A leucine on a helix near the start of the target chain sits at the centre of this site, with three binder side chains gathered around it. The target is a C40 family peptidase from Micromonosporaceae, possibly just one domain of it, and the binder is a nanobody. Nothing here is measured: the structures and binding effects all come from a prediction model.

Target sequence: MVSFALAQVGKRYVYATSGPNTYDCSGLVAAAYAKVGIKLPHQSEQIAAKGRRVPSGQWMPGDVIHTSGHVAIYIGGGKMVEAANPSSGVRVAPVRGGTAYRFL

Starting nanobody: QVQLQESGGGLVQAGGSLRLSCAASGHISDNYAMGWFRQAPGKEREFVGAIFWLVGYTSYADSVKDRFTISRDNAKNTVYLEMNNLKPEDTAVYYCAAIRLGLGDISDPANAAYWGQGTQVTVSS

The predicted pose of the binder on its target:
């Protein structure tokens, strides 16, 4: 599911969408996890609430990084793939903080 | 503009190993995955695996997952395919591709922006 999320880099951000043409932050995460048969809610706080918290230093690619109002997929090396905002779209960015949750 | 040149193909006995290289003659932007496809006689071109250039994450077709490894050398602008425990079924022309992100599935050859000319790999029993 990480390779799916990375393949979406360059697509546009549109609020309340979950693919295939556009995503918002939780829409990208939900679409990626749907590829492995895991159904997540299309809402960032509800995604975090369903996950098992992962301690700092134990993060692995595929973990969901949550900040207030936002989720992204950790891809290793201090980086994440996210549907960031309408101006940036789907991109790879450095992790900006937050708490990781595991579903796999 | 990116030009891709494969090398390292050849004849190898079943169970053997071979390493393919793909040198890129241009800037590979962060918006690409670099990958390998193969085409056996009478078959369609199929995805082998890819590496996402910016982050180094690798993805493989199930048929090769535990036997093939993709790596890169950023300084040489080169992608490698290490093939181990080769089988006669791996016989094909192997193509390097630069796959543009944001078009959907990286395993779809229609999403490749640039192709190499191919290198023959033949696995004898």
């Amino acid at each position: 599911m990480v390779s799916f999320a990375l393949a979406q880099v360059g697509k546009r951000y549109v609020y309340a969408t979950s693919g295939p043409n556009t995503y918002d932050c939780s829409g990208l995460v939900a679409a990626a996890y749907a590829k492995v048969g895991i159904k997540l809610p299309h809402q960032s706080e509800q995604i975090a609430a369903k996950g098992r918290r992962v301690p700092s230093g134990q993060w692995m690619p595929g973990d969901v990084i949550h900040t207030s109002g936002h989720v992204a997929i950790y891809i290793g090396g201090g980086k994440m793939v996210e549907a960031a905002n309408p101006s940036s779209g789907v991109r790879v960015a450095p992790v900006r903080g937050g708490t990781a949750y595991r579903f796999l | 503009q990116v030009q891709l040149q494969e090398s390292g193909g050849g004849l190898v006995q079943a169970g053997g190993s071979l390493r393919l290289s793909c040198a890129a003659s241009g800037h590979i932007s962060d918006n690409y995955a670099m990958g390998w496809f193969r085409q056996a006689p009478g078959k369609e071109r199929e995805f082998v695996g890819a590496i996402f250039w910016l982050v180094g994450y690798t993805s493989y077709a199930d048929s090769v997952k535990d036997r093939f490894t993709i790596s890169r050398d950023n300084a040489k602008n080169t992608v490698y395919l290490e093939m181990n425990n080769l089988k006669p079924e791996d016989t094909a022309v192997y193509y390097c591709a630069a796959i543009r992100l944001g078009l959907g599935d990286i395993s779809d050859p229609a999403n490749a922006a640039y192709w190499g000319q191919g290198t023959q790999v033949t696995v004898s029993s």

Numbering is sequential along each chain, with no antibody scheme, and all mutations are in the nanobody. That leucine is the target's Leu6, and its neighbours are Phe52, Val55 and Tyr57 of the binder's CDR2. In CDR3, Gly102 hydrogen bonds backbone to backbone with the target's Ala7 and Val9.

### Step 1: Tyr57→Thr

Tyr57→Thr, placed in the starting design, is predicted to shift binding very unfavorably. The tyrosine lies against the target's Val2, Ser3 and Leu6, whereas the mutant has no reliable docking position. Threonine is probably too short to cover that stretch of helix.

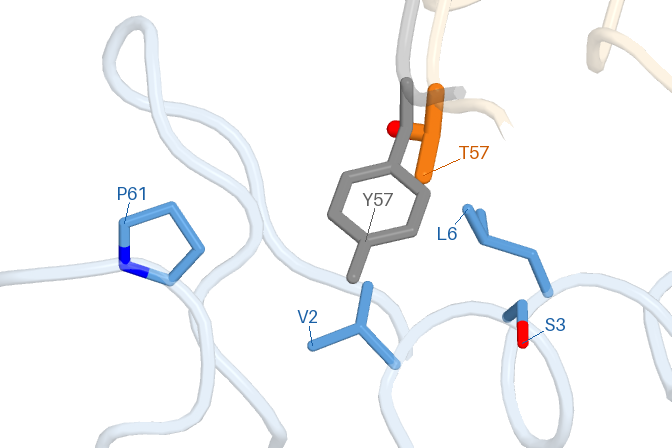
Tyr57→Thr near target Val2, Ser3 and Leu6, with the old side chain gray, the new one orange and target residues blue. Only one of the repeated predictions is pictured each time, with dashes for its possible hydrogen bonds; only those that persist from model to model count as bonds in the text.

### Step 2: Tyr57→Met

It seems from the prediction that Tyr57→Met is very unfavorable to binding. Methionine is longer and hydrophobic, yet the model cannot settle on a complex. A flexible chain may be a poor substitute for a flat ring over the target's Val2, Ser3 and Leu6.

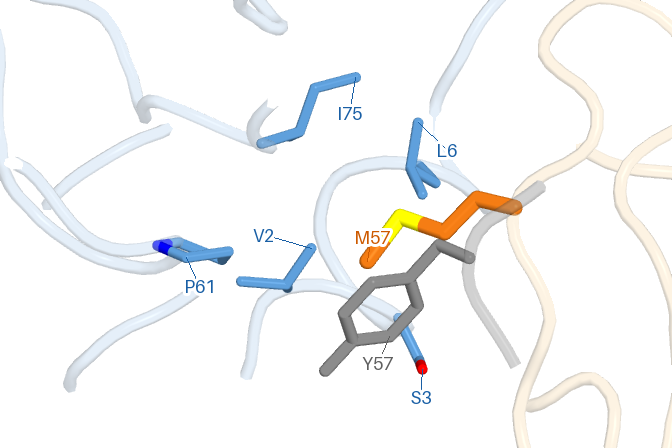
Tyr57→Met near target Val2, Ser3, Leu6 and Ile75.

### Step 3: Leu54→Gln, Val55→Arg, Gly102→Met

Computed for Leu54→Gln, Val55→Arg and Gly102→Met together: much weaker binding, with no dependable pose. Leu54 and Val55 both touch the target's Val92, so polar groups replace hydrophobic contacts just as position 102 gains bulk. Any of the three could be responsible.

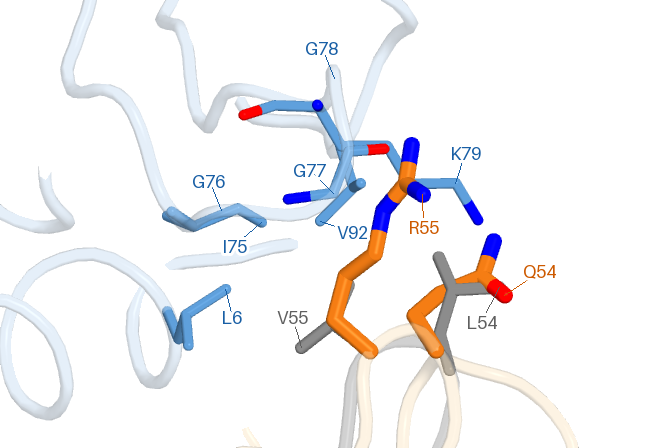
Val55→Arg and Leu54→Gln, overlaid on the earlier pose near target Leu6, Ile75 and Val92.

### Step 4: Gly102→Asp

In this model, Gly102→Asp appears to leave the binder far worse at binding, and its placement becomes uncertain. Glycine brings the loop's backbone right up to the target's Ala7 and Val9. A side chain may crowd that approach or restrict the backbone's shape.

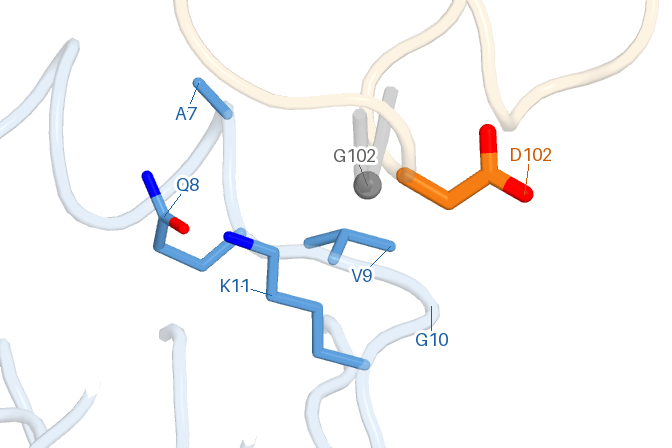
Gly102→Asp, overlaid on the earlier pose near target Ala7, Gln8 and Val9.

### Step 5: Phe52→His

Assuming the binder acquires Phe52→His, the complex is expected to be far less stable. Phe52 rests against the target's Ser3 and Leu6, and the mutant finds no convincing fit. Histidine keeps a ring, but a smaller, more polar one that probably suits the leucine less well.

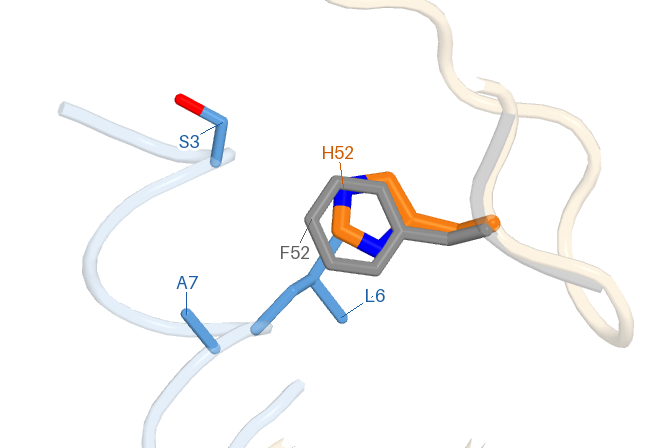
Phe52→His, overlaid on the earlier pose near target Ser3, Leu6 and Ala7.

### Step 6: Leu54→Lys, Leu103→Val, Ala113→Asn

Leu54→Lys, Leu103→Val and Ala113→Asn together shift predicted binding favorably. Position 54 gives up its contact with the target's Val92, position 103 stops grazing Ala7, and position 113 has no lasting contact either way. The contacts don't explain the gain, and no single mutation can be credited. All three carry forward in the best design so far.

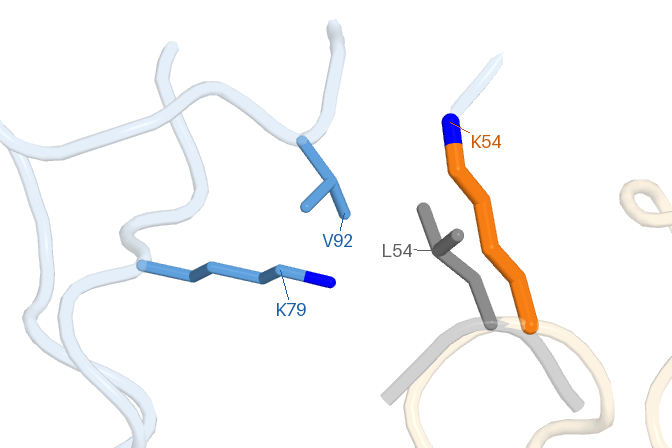
Leu54→Lys near target Lys79 and Val92.

### Step 7: Phe52→Thr

Phe52→Thr, placed in the best design so far, seems very unfavorable to predicted binding. No clear pose emerges. Like histidine, threonine offers less hydrophobic surface than phenylalanine, and likely leaves the target's Ser3 and Leu6 poorly covered.

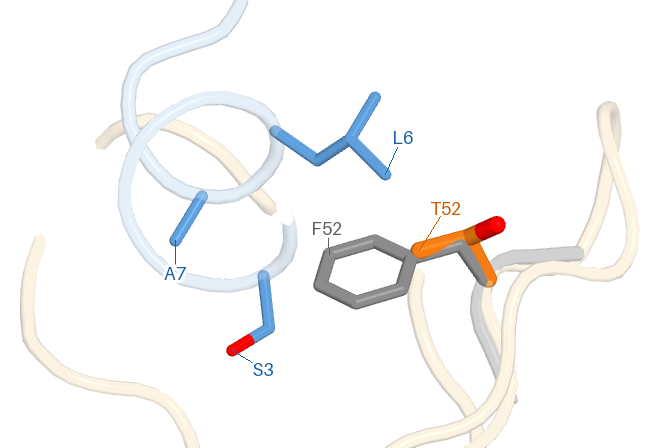
Phe52→Thr, overlaid on the earlier pose near target Ser3, Leu6 and Ala7.

### Step 8: Val55→Thr, Tyr57→Phe, Gly102→Tyr

Computed for Val55→Thr, Tyr57→Phe and Gly102→Tyr: much weaker binding, without a trustworthy complex. Both residues beside the target's Leu6 change modestly, one gaining a hydroxyl and one losing it. The large ring at 102 could suffice for the loss, so we can't tell whether position 57 tolerates phenylalanine.

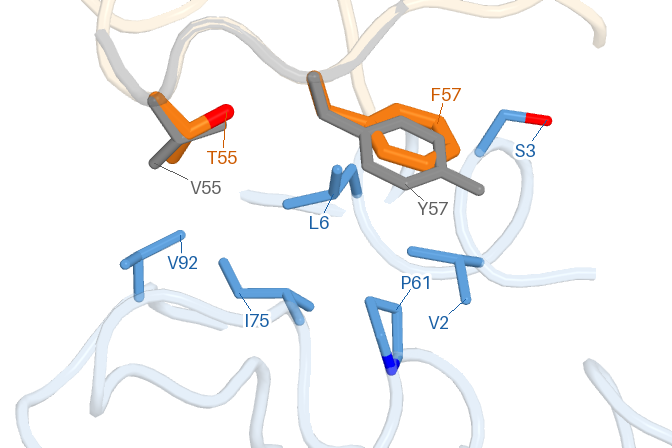
Tyr57→Phe and Val55→Thr, overlaid on the earlier pose near target Val2, Leu6, Ile75 and Val92.

### Step 9: Gly102→Asp

In the model, Gly102→Asp, now tried in the updated design, appears to make binding far worse. As in step 4, glycine's backbone bonds to the target's Ala7 and Val9 give way to an uncertain pose. The step 6 mutations do not rescue it.

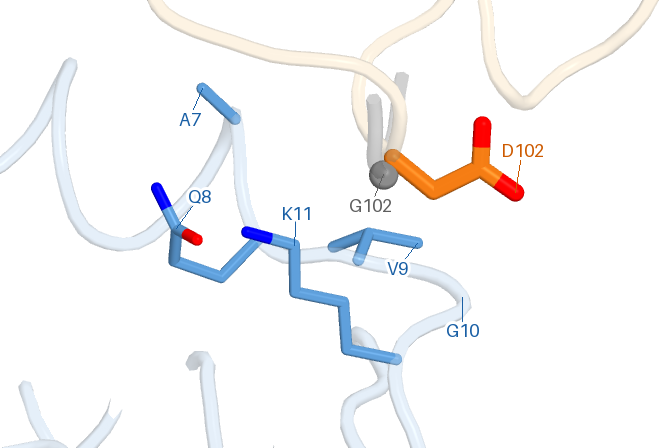
Gly102→Asp, overlaid on the earlier pose near target Ala7, Val9 and Gly10.

### Step 10: Ile106→Lys

With Ile106→Lys, the complex is expected to be far less stable, and docking becomes unreliable. This CDR3 isoleucine only brushes the target's Ala7, which hardly explains so large a loss. It may help support the loop in a way a charged lysine cannot.

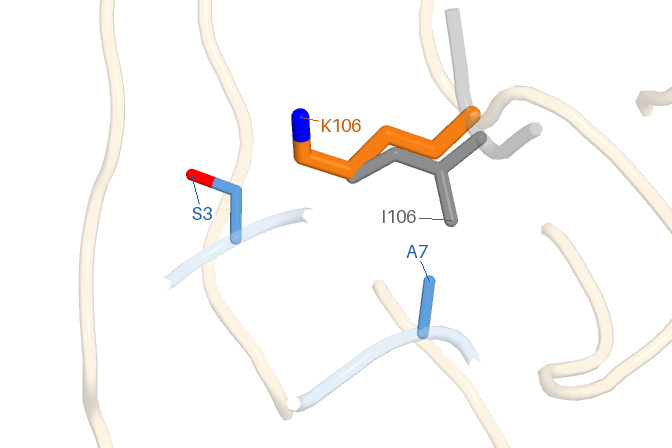
Ile106→Lys near target Ser3 and Ala7.

### Step 11: Phe52→Ser, Val55→Leu, Gly102→Glu

Phe52→Ser, Val55→Leu and Gly102→Glu shift predicted binding very unfavorably, leaving no credible pose. The set removes a ring from the target's Leu6, enlarges another residue touching it, and adds a charged side chain beside Ala7 and Val9. Their effects can't be separated here.

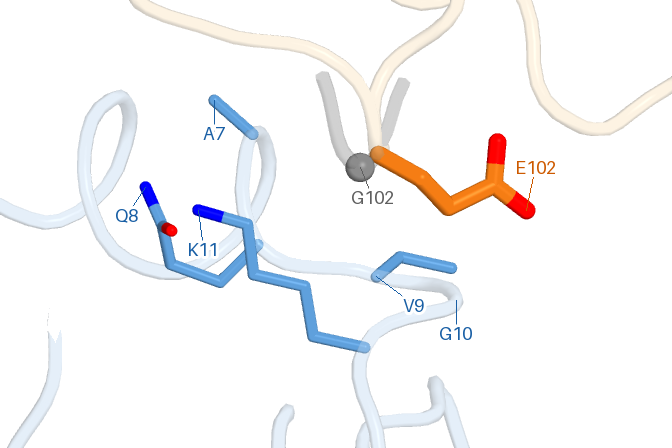
Gly102→Glu, overlaid on the earlier pose near target Ala7, Gln8 and Val9.

### Step 12: Val55→Leu

It seems that Val55→Leu alone is very unfavorable to modelled binding. Valine nestles among the target's Leu6, Ile75 and Val92, but with leucine the binder has no settled position. Both are hydrophobic, so the extra length or different branching is the likely problem.

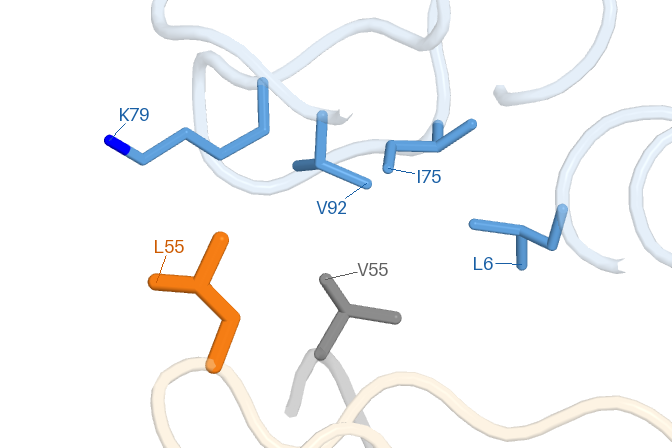
Val55→Leu near target Leu6, Ile75, Lys79 and Val92.

### Step 13: Phe52→Tyr, Ser59→Glu, Val103→Leu

Computed for Phe52→Tyr, Ser59→Glu and Val103→Leu: much weaker binding, with the pose in doubt. Position 52 gains a hydroxyl near the target's Leu6, CDR2 position 59 gains a long acid near Ser3, and position 103 reverts to leucine. None can be blamed individually.

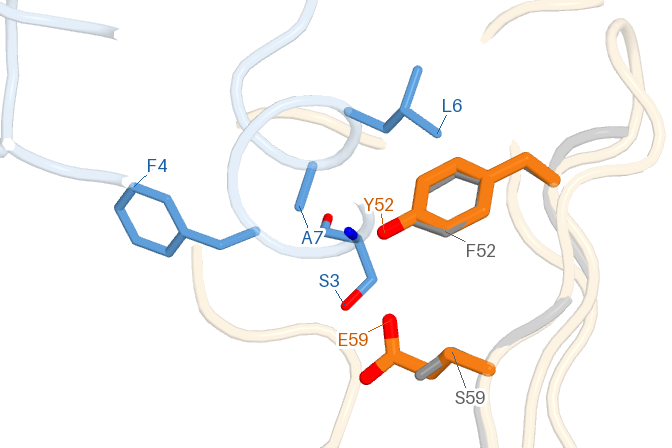
Phe52→Tyr and Ser59→Glu, overlaid on the earlier pose near target Ser3, Phe4 and Leu6.

### Step 14: Gly102→Ser

In this model, Gly102→Ser appears to leave the binder worse at binding, though less drastically than aspartate. Serine keeps the backbone bond to the target's Ala7 and touches Gly10, but loses the bond to Val9. Even a small side chain seems to disturb the pairing.

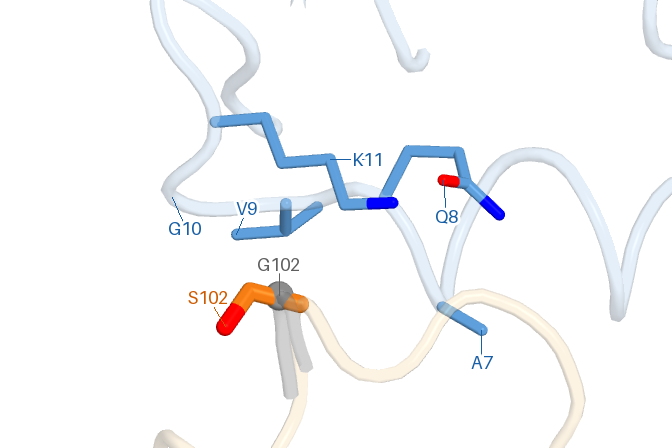
Gly102→Ser near target Ala7, Val9 and Gly10.

### Step 15: Ser59→Asp

Assuming the binder acquires Ser59→Asp, the complex is predicted to be more stable. Serine only skims the target's Ser3, while aspartate sits against it and forms a hydrogen bond. A carboxylate is a good acceptor, which plausibly explains the gain. Asp59 joins the best design so far.

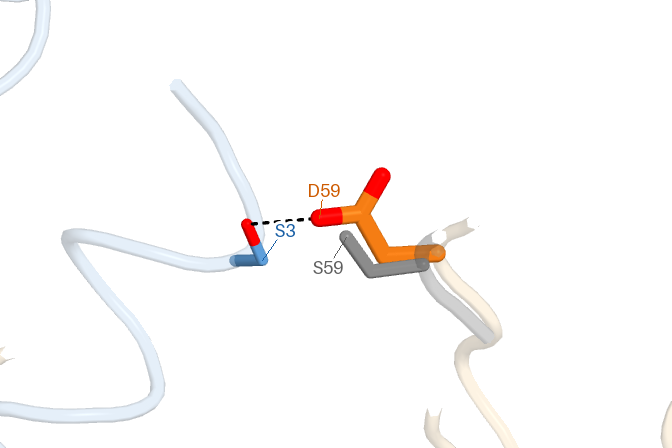
Ser59→Asp beside target Ser3.

### Step 16: Phe52→Tyr, Leu101→Gln, Gly102→Thr

Phe52→Tyr, Leu101→Gln and Gly102→Thr shift computed binding very unfavorably, and no firm pose remains. Leu101 in CDR3 lightly touches the target's Leu6, Ala7 and Val9, a nonpolar patch that may not suit glutamine. Losing the glycine could be enough, though, and tyrosine at 52 is again not isolated.

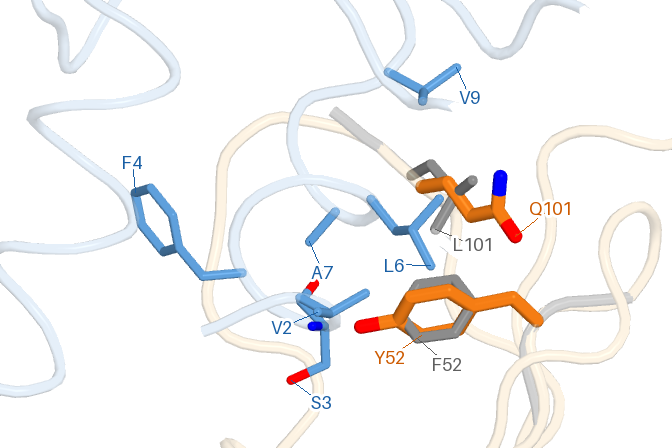
Phe52→Tyr and Leu101→Gln, overlaid on the earlier pose near target Leu6, Ala7 and Val9.

### Step 17: Gly104→Pro

It seems that Gly104→Pro is favorable to predicted binding. Glycine grazes the target's Ala7, and proline instead brushes Phe4, Gln8 and Lys11. More telling, the binder's Val103 gains backbone hydrogen bonds to Ala7 and Gln8. Proline probably stiffens CDR3 in a shape that presents that backbone, and it carries forward.

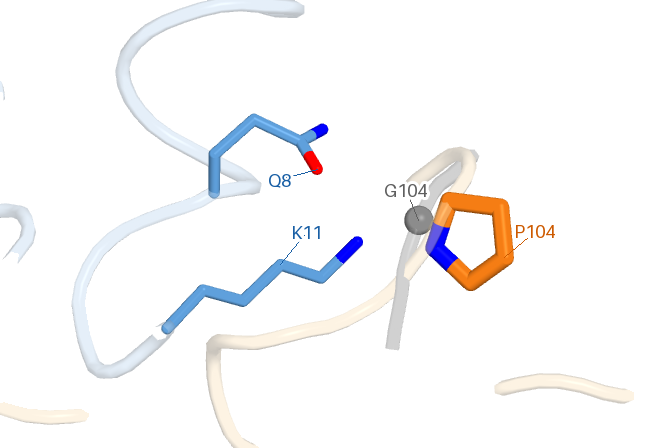
Gly104→Pro near target Gln8 and Lys11.

### Step 18: Gly102→Asn

Computed for Gly102→Asn: much weaker binding. The bonds to the target's Ala7 and Val9 disappear, and asparagine only skims the target's Gly57, outside the original site. The binder's Tyr57 also loses contact with Ser3, suggesting that the whole nanobody has moved.

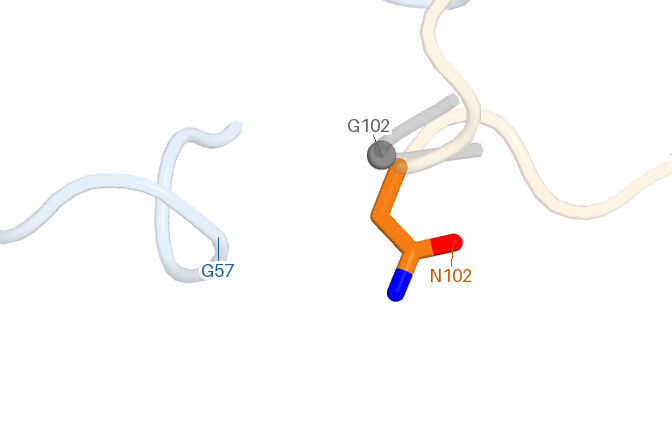
Gly102→Asn near target Gly57, with the old binder overlaid on the new pose.

### Step 19: Phe52→Met, Val55→Tyr, Leu101→Ala

In this model, Phe52→Met, Val55→Tyr and Leu101→Ala appear to leave the binder far worse at binding, with no believable pose. The set removes a ring from the target's Leu6, adds bulk by Ile75 and Val92, and shortens a leucine that now rests against Val9. Each could contribute.

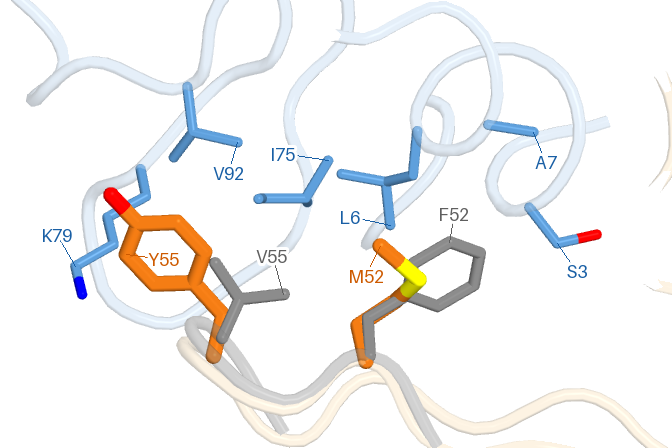
Val55→Tyr and Phe52→Met, overlaid on the earlier pose near target Leu6, Ile75 and Val92.

### What this target wants

The best design overall comes from step 17 and carries Leu54→Lys, Ser59→Asp, Leu103→Val, Gly104→Pro and Ala113→Asn. It is predicted to bind far better than the start, with a confidently modelled interface.

Final nanobody: QVQLQESGGGLVQAGGSLRLSCAASGHISDNYAMGWFRQAPGKEREFVGAIFWKVGYTDYADSVKDRFTISRDNAKNTVYLEMNNLKPEDTAVYYCAAIRLGVPDISDPANANYWGQGTQVTVSS

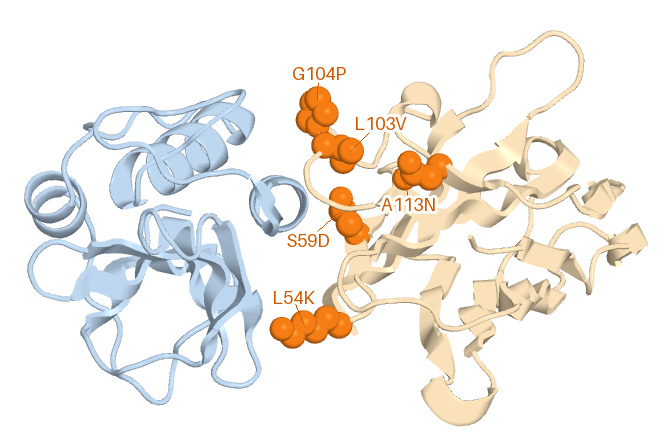
The final complex, with the target pale blue, the binder pale orange and side chains that differ from the start as orange spheres.

In CDR2, the predictions favor a closely fitted group around the target's Leu6: phenylalanine at 52, tyrosine at 57, and a compact valine at 55 that also meets Ile75 and Val92. Beside them, they favor aspartate at 59 as a hydrogen bond partner for Ser3. A hydrophobic residue at 54 appears dispensable.

In CDR3, they favor backbone bonding to the target's Ala7, Gln8 and Val9, made by Gly102 and Val103 and apparently helped by a rigid Pro104. Leu101 covers Val9, although it is never tested alone.

The changes to avoid, on these predictions, are any side chain at 102, smaller or more polar residues at 52, nonaromatic residues at 57, extra bulk at 55, and lysine in place of Ile106.